Nanobody variants against an HTH LytTR-type domain

The target was a bacterial HTH LytTR-type domain-containing protein.

Target sequence: MNIFEYTFRMLEVHTKEGVYYQQAKISECLEKMRPYGFAMPHKSFVVNLDQVRGIKGYEITMMDGSVLPLSQKKGKAFREELNLFLAGRL

Starting nanobody, numbered sequentially along the chain: QVQLQESGGGLVQAGGSLRLSCAASGNIFSIYAAGWYRQAPGKEREFVAGIVRSGTAYADSVKGRFTISRDNAKNTVYLQMNSLKPEDTAVYYCAAKINRLYPTYWGQGTQVTVSS

Predicted complex (target, then binder):
Amino acid sequence: MNIFEYTFRMLEVHTKEGVYYQQAKISECLEKMRPYGFAMPHKSFVVNLDQVRGIKGYEITMMDGSVLPLSQKKGKAFREELNLFLAGRL
Amino acid sequence: QVQLQESGGGLVQAGGSLRLSCAASGNIFSIYAAGWYRQAPGKEREFVAGIVRSGTAYADSVKGRFTISRDNAKNTVYLQMNSLKPEDTAVYYCAAKINRLYPTYWGQGTQVTVSS
Repeated sequence: MNIFEYTFRMLEVHTKEGVYYQQAKISECLEKMRPYGFAMPHKSFVVNLDQVRGIKGYEITMMDGSVLPLSQKKGKAFREELNLFLAGRL
Repeated sequence: QVQLQESGGGLVQAGGSLRLSCAASGNIFSIYAAGWYRQAPGKEREFVAGIVRSGTAYADSVKGRFTISRDNAKNTVYLQMNSLKPEDTAVYYCAAKINRLYPTYWGQGTQVTVSS
């Protein structure tokens, strides 16, 4: 699982096997997935930090080429989480 | 730069049906995601239905009675409302996103009134 996308009360789950849908709160998704290296760059997204290619401005590029928004409000915390994640990968 | 226009509202008896349309116009290539919300007098706006790609979601109060769909060629989103009840009476608003990066656009609303 690489990306959880929340739009119009629907949680879209992006996996290697396809895209799946469920009606769940993205905050509950984050709580469950944070121990597995996931973080929230934007109110509509929870992403696998292992699958982040980079950040430029307020845009995140994922390893699969997807471009996702980084909110101004969450940007500092997300960058800190990514840096800690990368530092822990020895 | 993008406008949403709802249509298809009106007065209908309980048990009846209506089909709402939401046409997107302006500087738009396609609709990425869309939703319907409603607001009764004195109440908060509430979610009714949403569509993202092929996935759909519904409020519990409308499941099995309402169906959201879209026609990508026409940049139009629909809400088929069957088995209407007086508690469905509200102004219905269309919402749409044109991509992941831009904020949500909103229509002006269309009145649905269900008489007993």

Nothing here rests on binding measurements; every structure and effect was predicted.

The S54A variant was expected to bind about as well as the starting design, which remained the template. Serine and alanine at this CDR2 position both only grazed target Y21, so the hydroxyl seemed to add little in this pose. Binder V52 lost contact with target M10 at no evident cost.

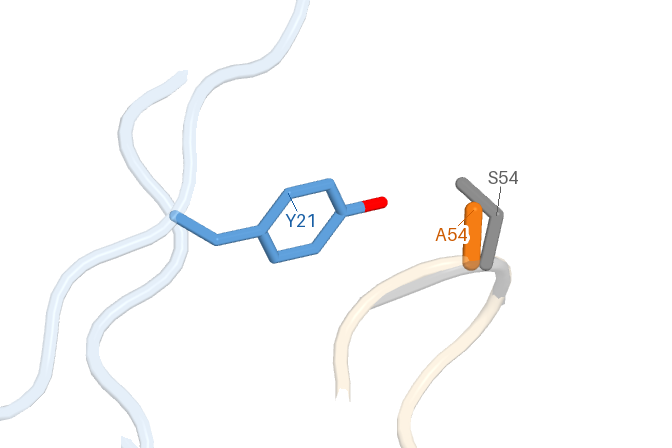
S54A beside target Y21, with the old side chain gray, the new one orange and target residues blue. In every panel, a dashed line is a polar contact in that particular model; only those that persist from model to model count as bonds in the text.

The predicted effect of G50S was to strengthen binding. Glycine in CDR2 had hardly reached target F8 and M10, whereas serine packed against F8 and hydrogen-bonded to its backbone. A small polar side chain probably suited the spot because it could reach the loop's main chain without crowding it. Binder V52 also gained contact with target E12, and this variant became the template.

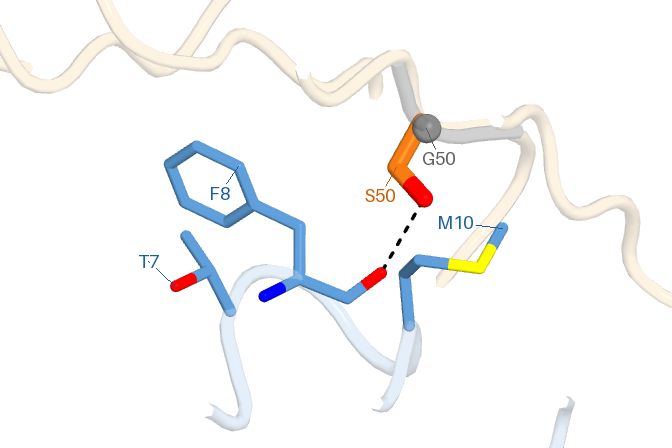
G50S with target T7, F8 and M10.

With Y32K/R100L introduced, binding was predicted to weaken greatly. Binder Y32 in CDR1 had hydrogen-bonded to and packed against target E5, while R100 in CDR3 had formed a salt bridge with E5 and lain against target F45 and L68. The variant had no reliable pose, and neither change could be singled out.

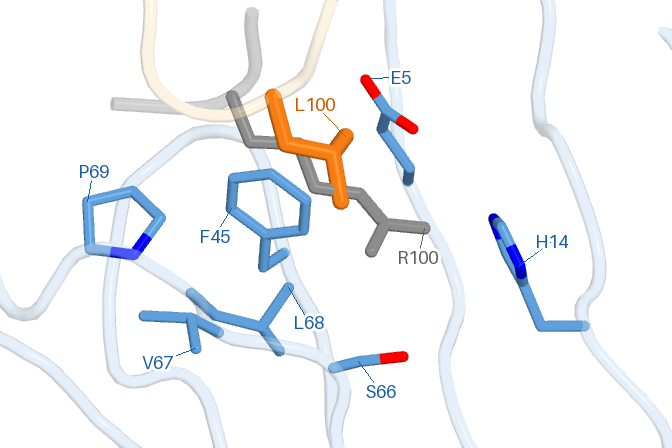
R100L with target E5, F45, L68 and their neighbors.

Variant A96V/T104S was classed as preserving predicted affinity, and the template was kept. In CDR3, position 96 stayed at the margin of target F8, and S104 packed against F8 as threonine had. The threonine methyl group therefore looked dispensable.

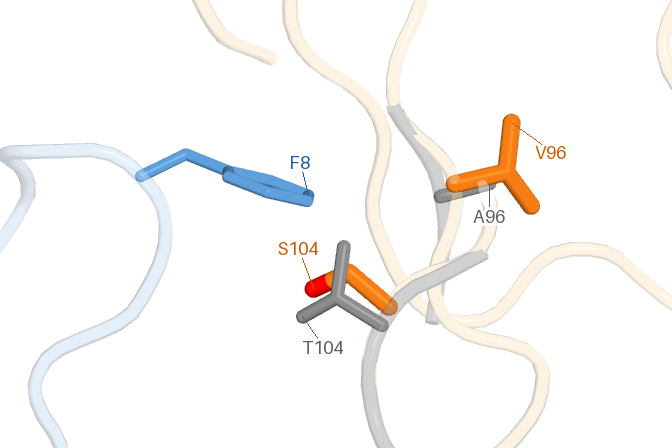
A96V/T104S around target F8.

Carrying R53E, the binder was predicted to attach far less firmly than the template. The CDR2 arginine had formed salt bridges with target E5 and E12 and packed against E12. Glutamate plausibly replaced attraction with repulsion in this background, though no dependable pose emerged to confirm it.

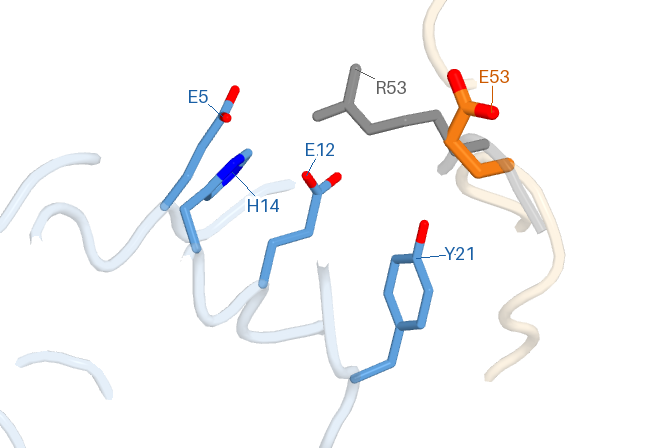
R53E with target E5, E12, H14 and Y21.

The R100Y variant was expected to bind much less tightly, and its pose was uncertain. Tyrosine could in principle pack against target F45 and L68, but it lacked the positive charge that had paired arginine with target E5.

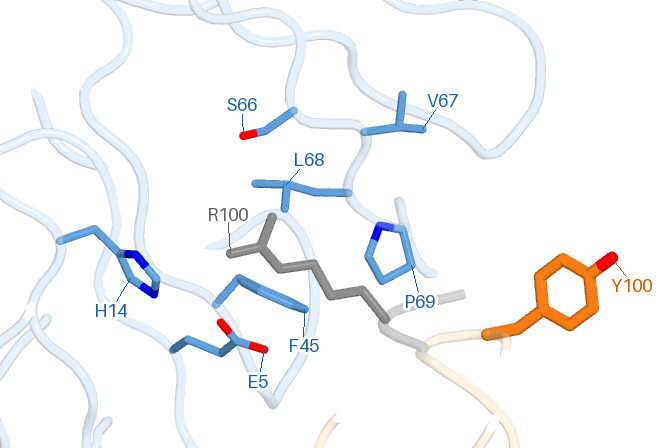
R100Y laid onto the earlier design's pose, near target E5, F45 and L68.

What A57L/A96I did to modelled binding was improve it. In CDR2, alanine 57 had touched only target M10, while the longer leucine also reached R9 and Q23. Position 96 still only brushed target F8. The contacts pointed to added packing by leucine, but neither change was tested alone, and both entered the template.

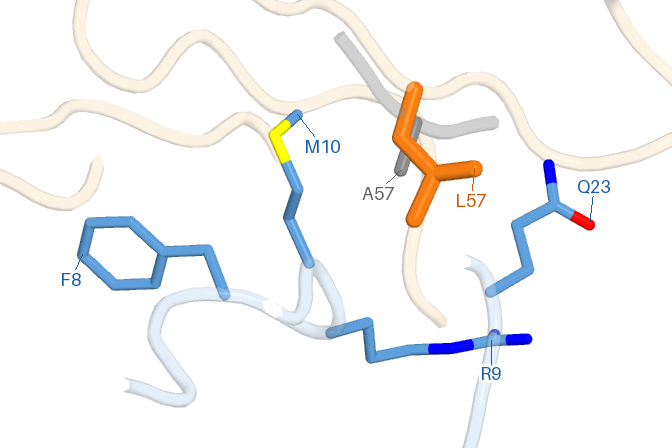
A57L with target F8, R9, M10 and Q23.

When S50P was introduced, predicted binding fell steeply and no trustworthy pose remained. Proline had no hydroxyl to continue the hydrogen bond to the target F8 backbone, and its ring may also have distorted the binder's strand.

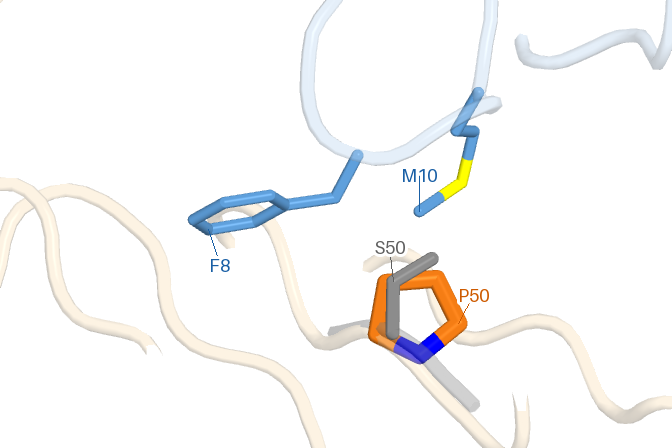
S50P with target F8 and M10.

Variant R100L was rated as sharply lowering predicted affinity. It could not be placed reliably, so this change was damaging even without Y32K. Leucine offered a greasy surface for target F45 and L68, but that apparently could not replace arginine's reach and its salt bridge to target E5.

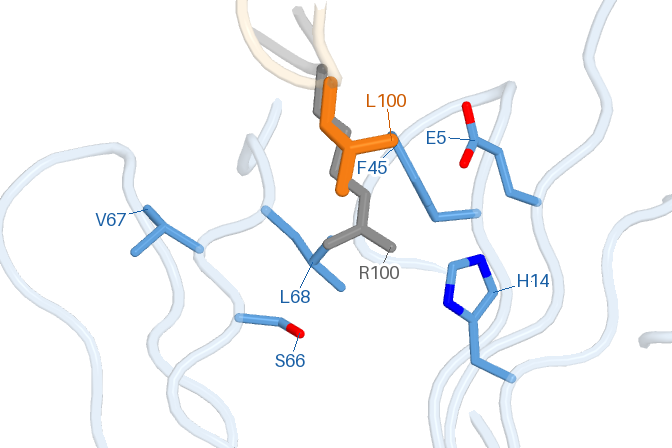
R100L with target E5, H14, F45 and L68.

Bearing G35F, the binder was expected to hold the target far more weakly. This CDR1 glycine had sat just at the edge of target F8, which binder A33, Y37 and A95 also surrounded. A phenyl ring probably took up the room F8 needed, although the pose was too uncertain to show a clash.

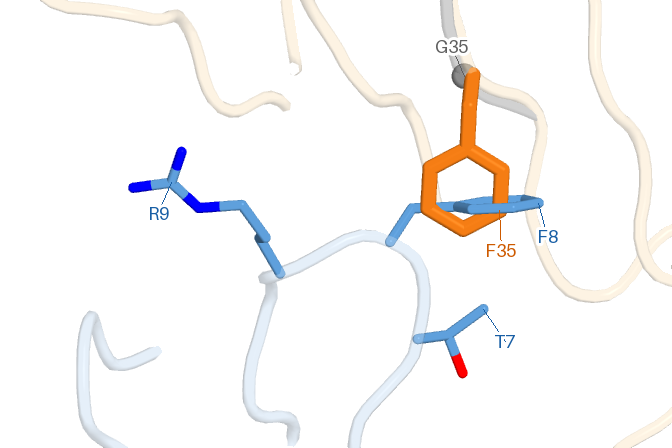
G35F laid onto the earlier design's pose, near target T7, F8 and R9.

The Y32N variant was predicted to bind less tightly than the template. Tyrosine had both packed against target E5 and hydrogen-bonded to it, while asparagine scarcely reached it, suggesting that polarity without length was insufficient. A backbone hydrogen bond between binder S54 and target Y21 also disappeared.

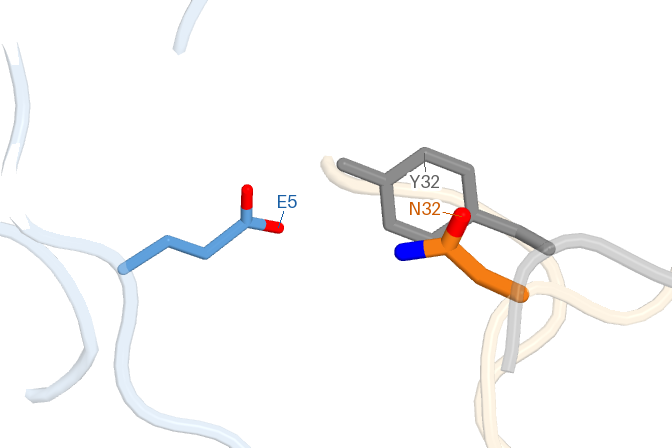
Y32N beside target E5.

The computed effect of S50A/I96V was to weaken binding. Alanine 50 still packed against target F8 but lost the hydrogen bond to its backbone, while position 96 remained peripheral. Binder S54 also lost its hydrogen bonds to target Y21, and V52 gained one. The missing hydroxyl at 50 was the likelier cause, though the pairing left that unproven.

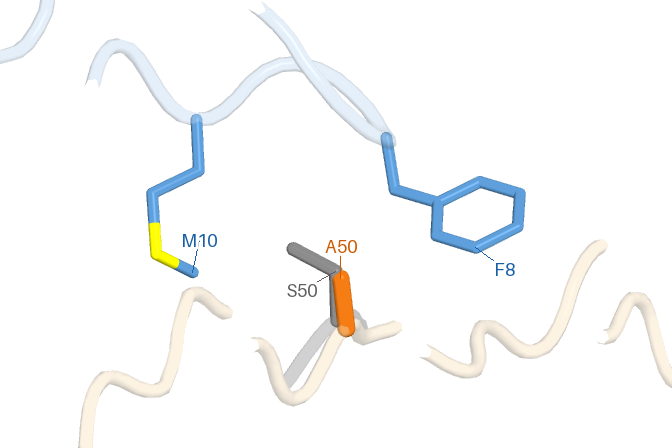
S50A with target F8 and M10.

With I96A/K97D in place, binding was predicted to drop markedly. Both CDR3 positions kept their relation to target F8, with 96 skimming it and 97 packing against it, and binder R100 lost its packing on target E5. These small shifts did not explain so large a loss. The charge reversal at 97 may have mattered, but it was not isolated.

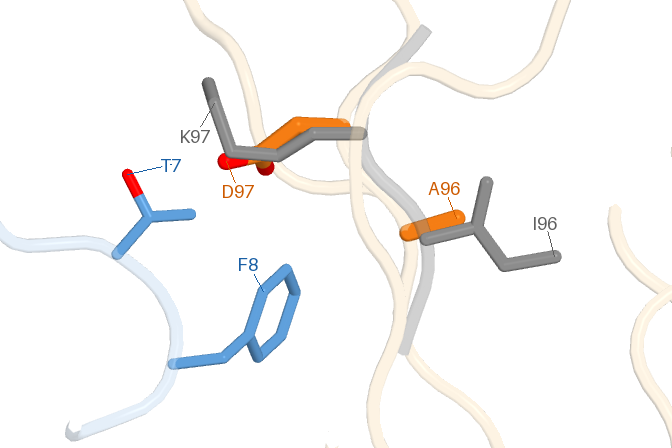
I96A/K97D with target T7 and F8.

Variant R100G was judged strongly affinity-lowering in the predictions and gave no credible pose. Removing the side chain took away the means of both pairing with target E5 and packing against F45 and L68, and it may have loosened CDR3.

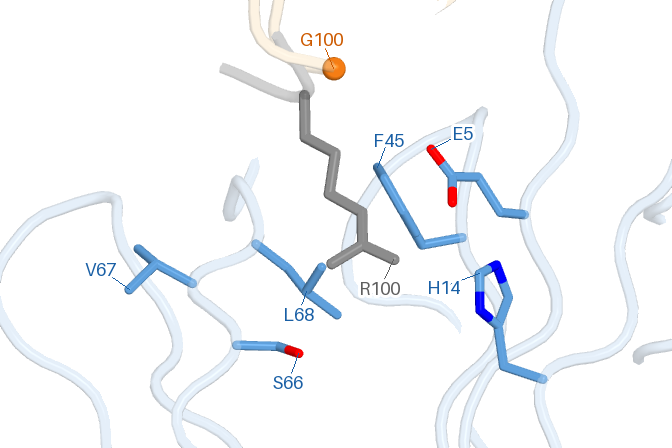
R100G laid onto the earlier design's pose, near target E5, F45 and L68.

Carrying R53E, now on the template containing A57L/A96I, the binder was predicted to attach far more firmly. The salt bridges to target E5 and E12 were gone, but E53 made a backbone hydrogen bond with E12 and kept the packing against target V19. Binder S54 gave up its hydrogen bonds to target Y21 and instead packed against E12, bonding to it through both backbone and side chain. Binder L57 lost contact with target Q23.

The gain thus seemed to come from CDR2 settling differently against the target's strand, rather than from the new negative charge itself. The same change had been very harmful before A57L/A96I, and the contacts did not reveal why that background mattered. This variant became the template.

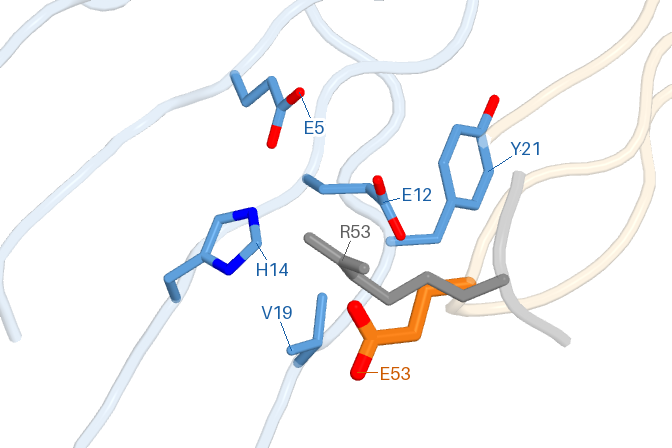
R53E with target E5, E12, H14, V19 and Y21.

The S54R variant was expected to bind much less tightly than this template. Serine had hydrogen-bonded to target E12 and nestled against E12, V19, Y20 and Y21, whereas arginine packed only against Y21. Binder E53 lost its contacts with E12 and V19, and V52 lost target T7; new packing by binder V52, L57 and R100 did not compensate. Position 54 had tolerated alanine when it was marginal, but now seemed too enclosed for a large side chain.

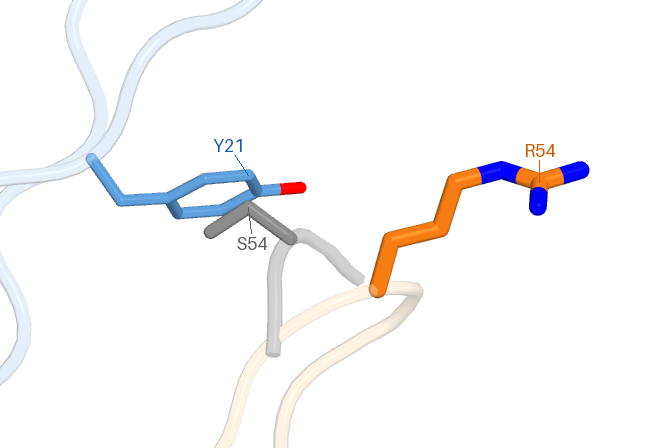
S54R beside target Y21, with the old binder laid onto the new pose.

What R100I did to predicted binding was weaken it severely, leaving the pose unresolved. In this template arginine had hydrogen-bonded to target H14 as well as pairing with E5 and packing against F45 and L68. Isoleucine could supply neither polar interaction and, like leucine, tyrosine and glycine, lacked the charge.

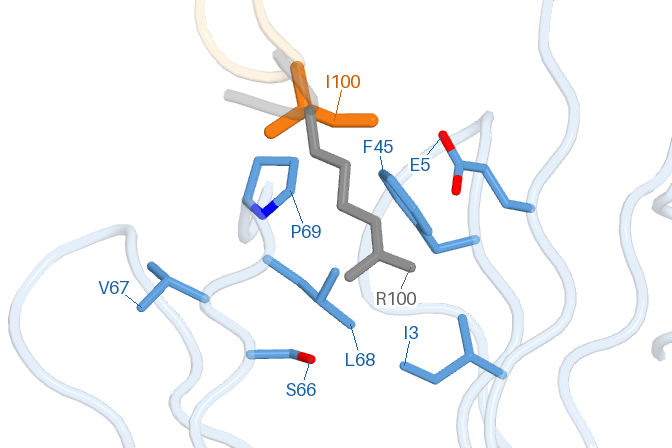
R100I with target I3, E5, F45, L68 and their neighbors.

Once A33V was introduced, modelled binding declined steeply, with no convincing pose. The CDR1 alanine had packed directly against target F8, so two extra methyl groups probably overfilled a snug space.

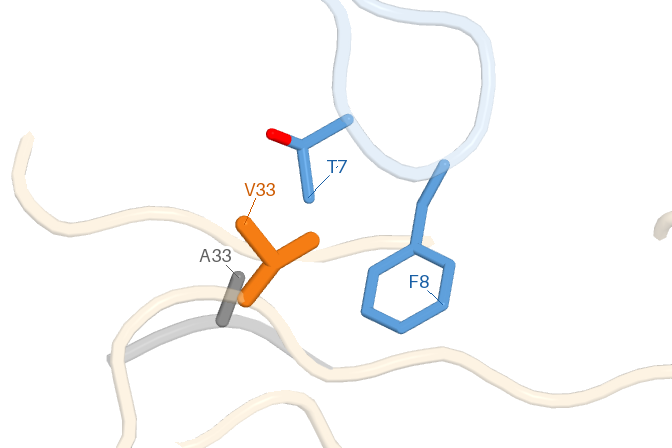
A33V laid onto the earlier design's pose, near target T7 and F8.

The best design overall carried G50S/R53E/A57L/A96I. It was predicted to bind far better than the starting nanobody, and its interface was modelled with confidence.

Final sequence: QVQLQESGGGLVQAGGSLRLSCAASGNIFSIYAAGWYRQAPGKEREFVASIVESGTLYADSVKGRFTISRDNAKNTVYLQMNSLKPEDTAVYYCAIKINRLYPTYWGQGTQVTVSS

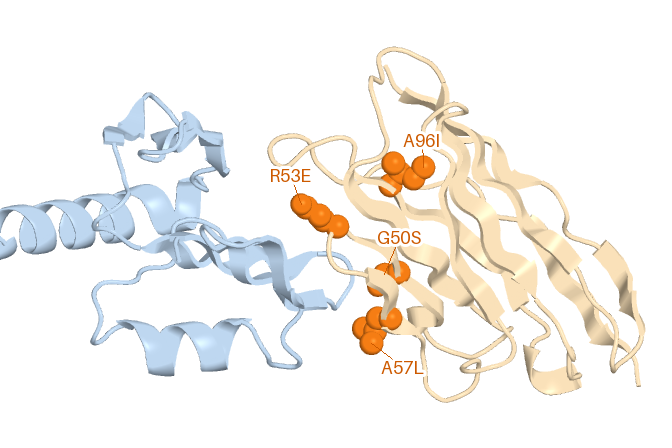
The whole final complex, with the target pale blue, the binder pale orange and side chains that differ from the start as orange spheres.

The predictions favored a close-fitting pocket for target F8, lined by binder A33, Y37, S50, A95, K97 and T104. They preferred small residues at 33 and 35, and serine at 50 to bond with the F8 backbone. Bulk at 33 or 35 and proline at 50 were best avoided, as was the I96A/K97D pair. Around target E5, they favored tyrosine at binder 32 and, above all, arginine at 100, which combined a salt bridge with packing on target F45 and L68. None of its tested replacements was tolerated. Beside it, binder L101 covered target E59 and V67 through P69, though it was never varied.

Along CDR2, the predictions favored V52 against target T7, M10 and E12, a small hydrogen-bonding serine rather than arginine at 54, and leucine at 57 against target R9 and M10, introduced together with isoleucine at 96. Glutamate at 53 was favored only with that pair present, where it accompanied new hydrogen bonds to target E12. Simple charge matching was therefore an unreliable guide there, and the choice depended on the rest of the binder.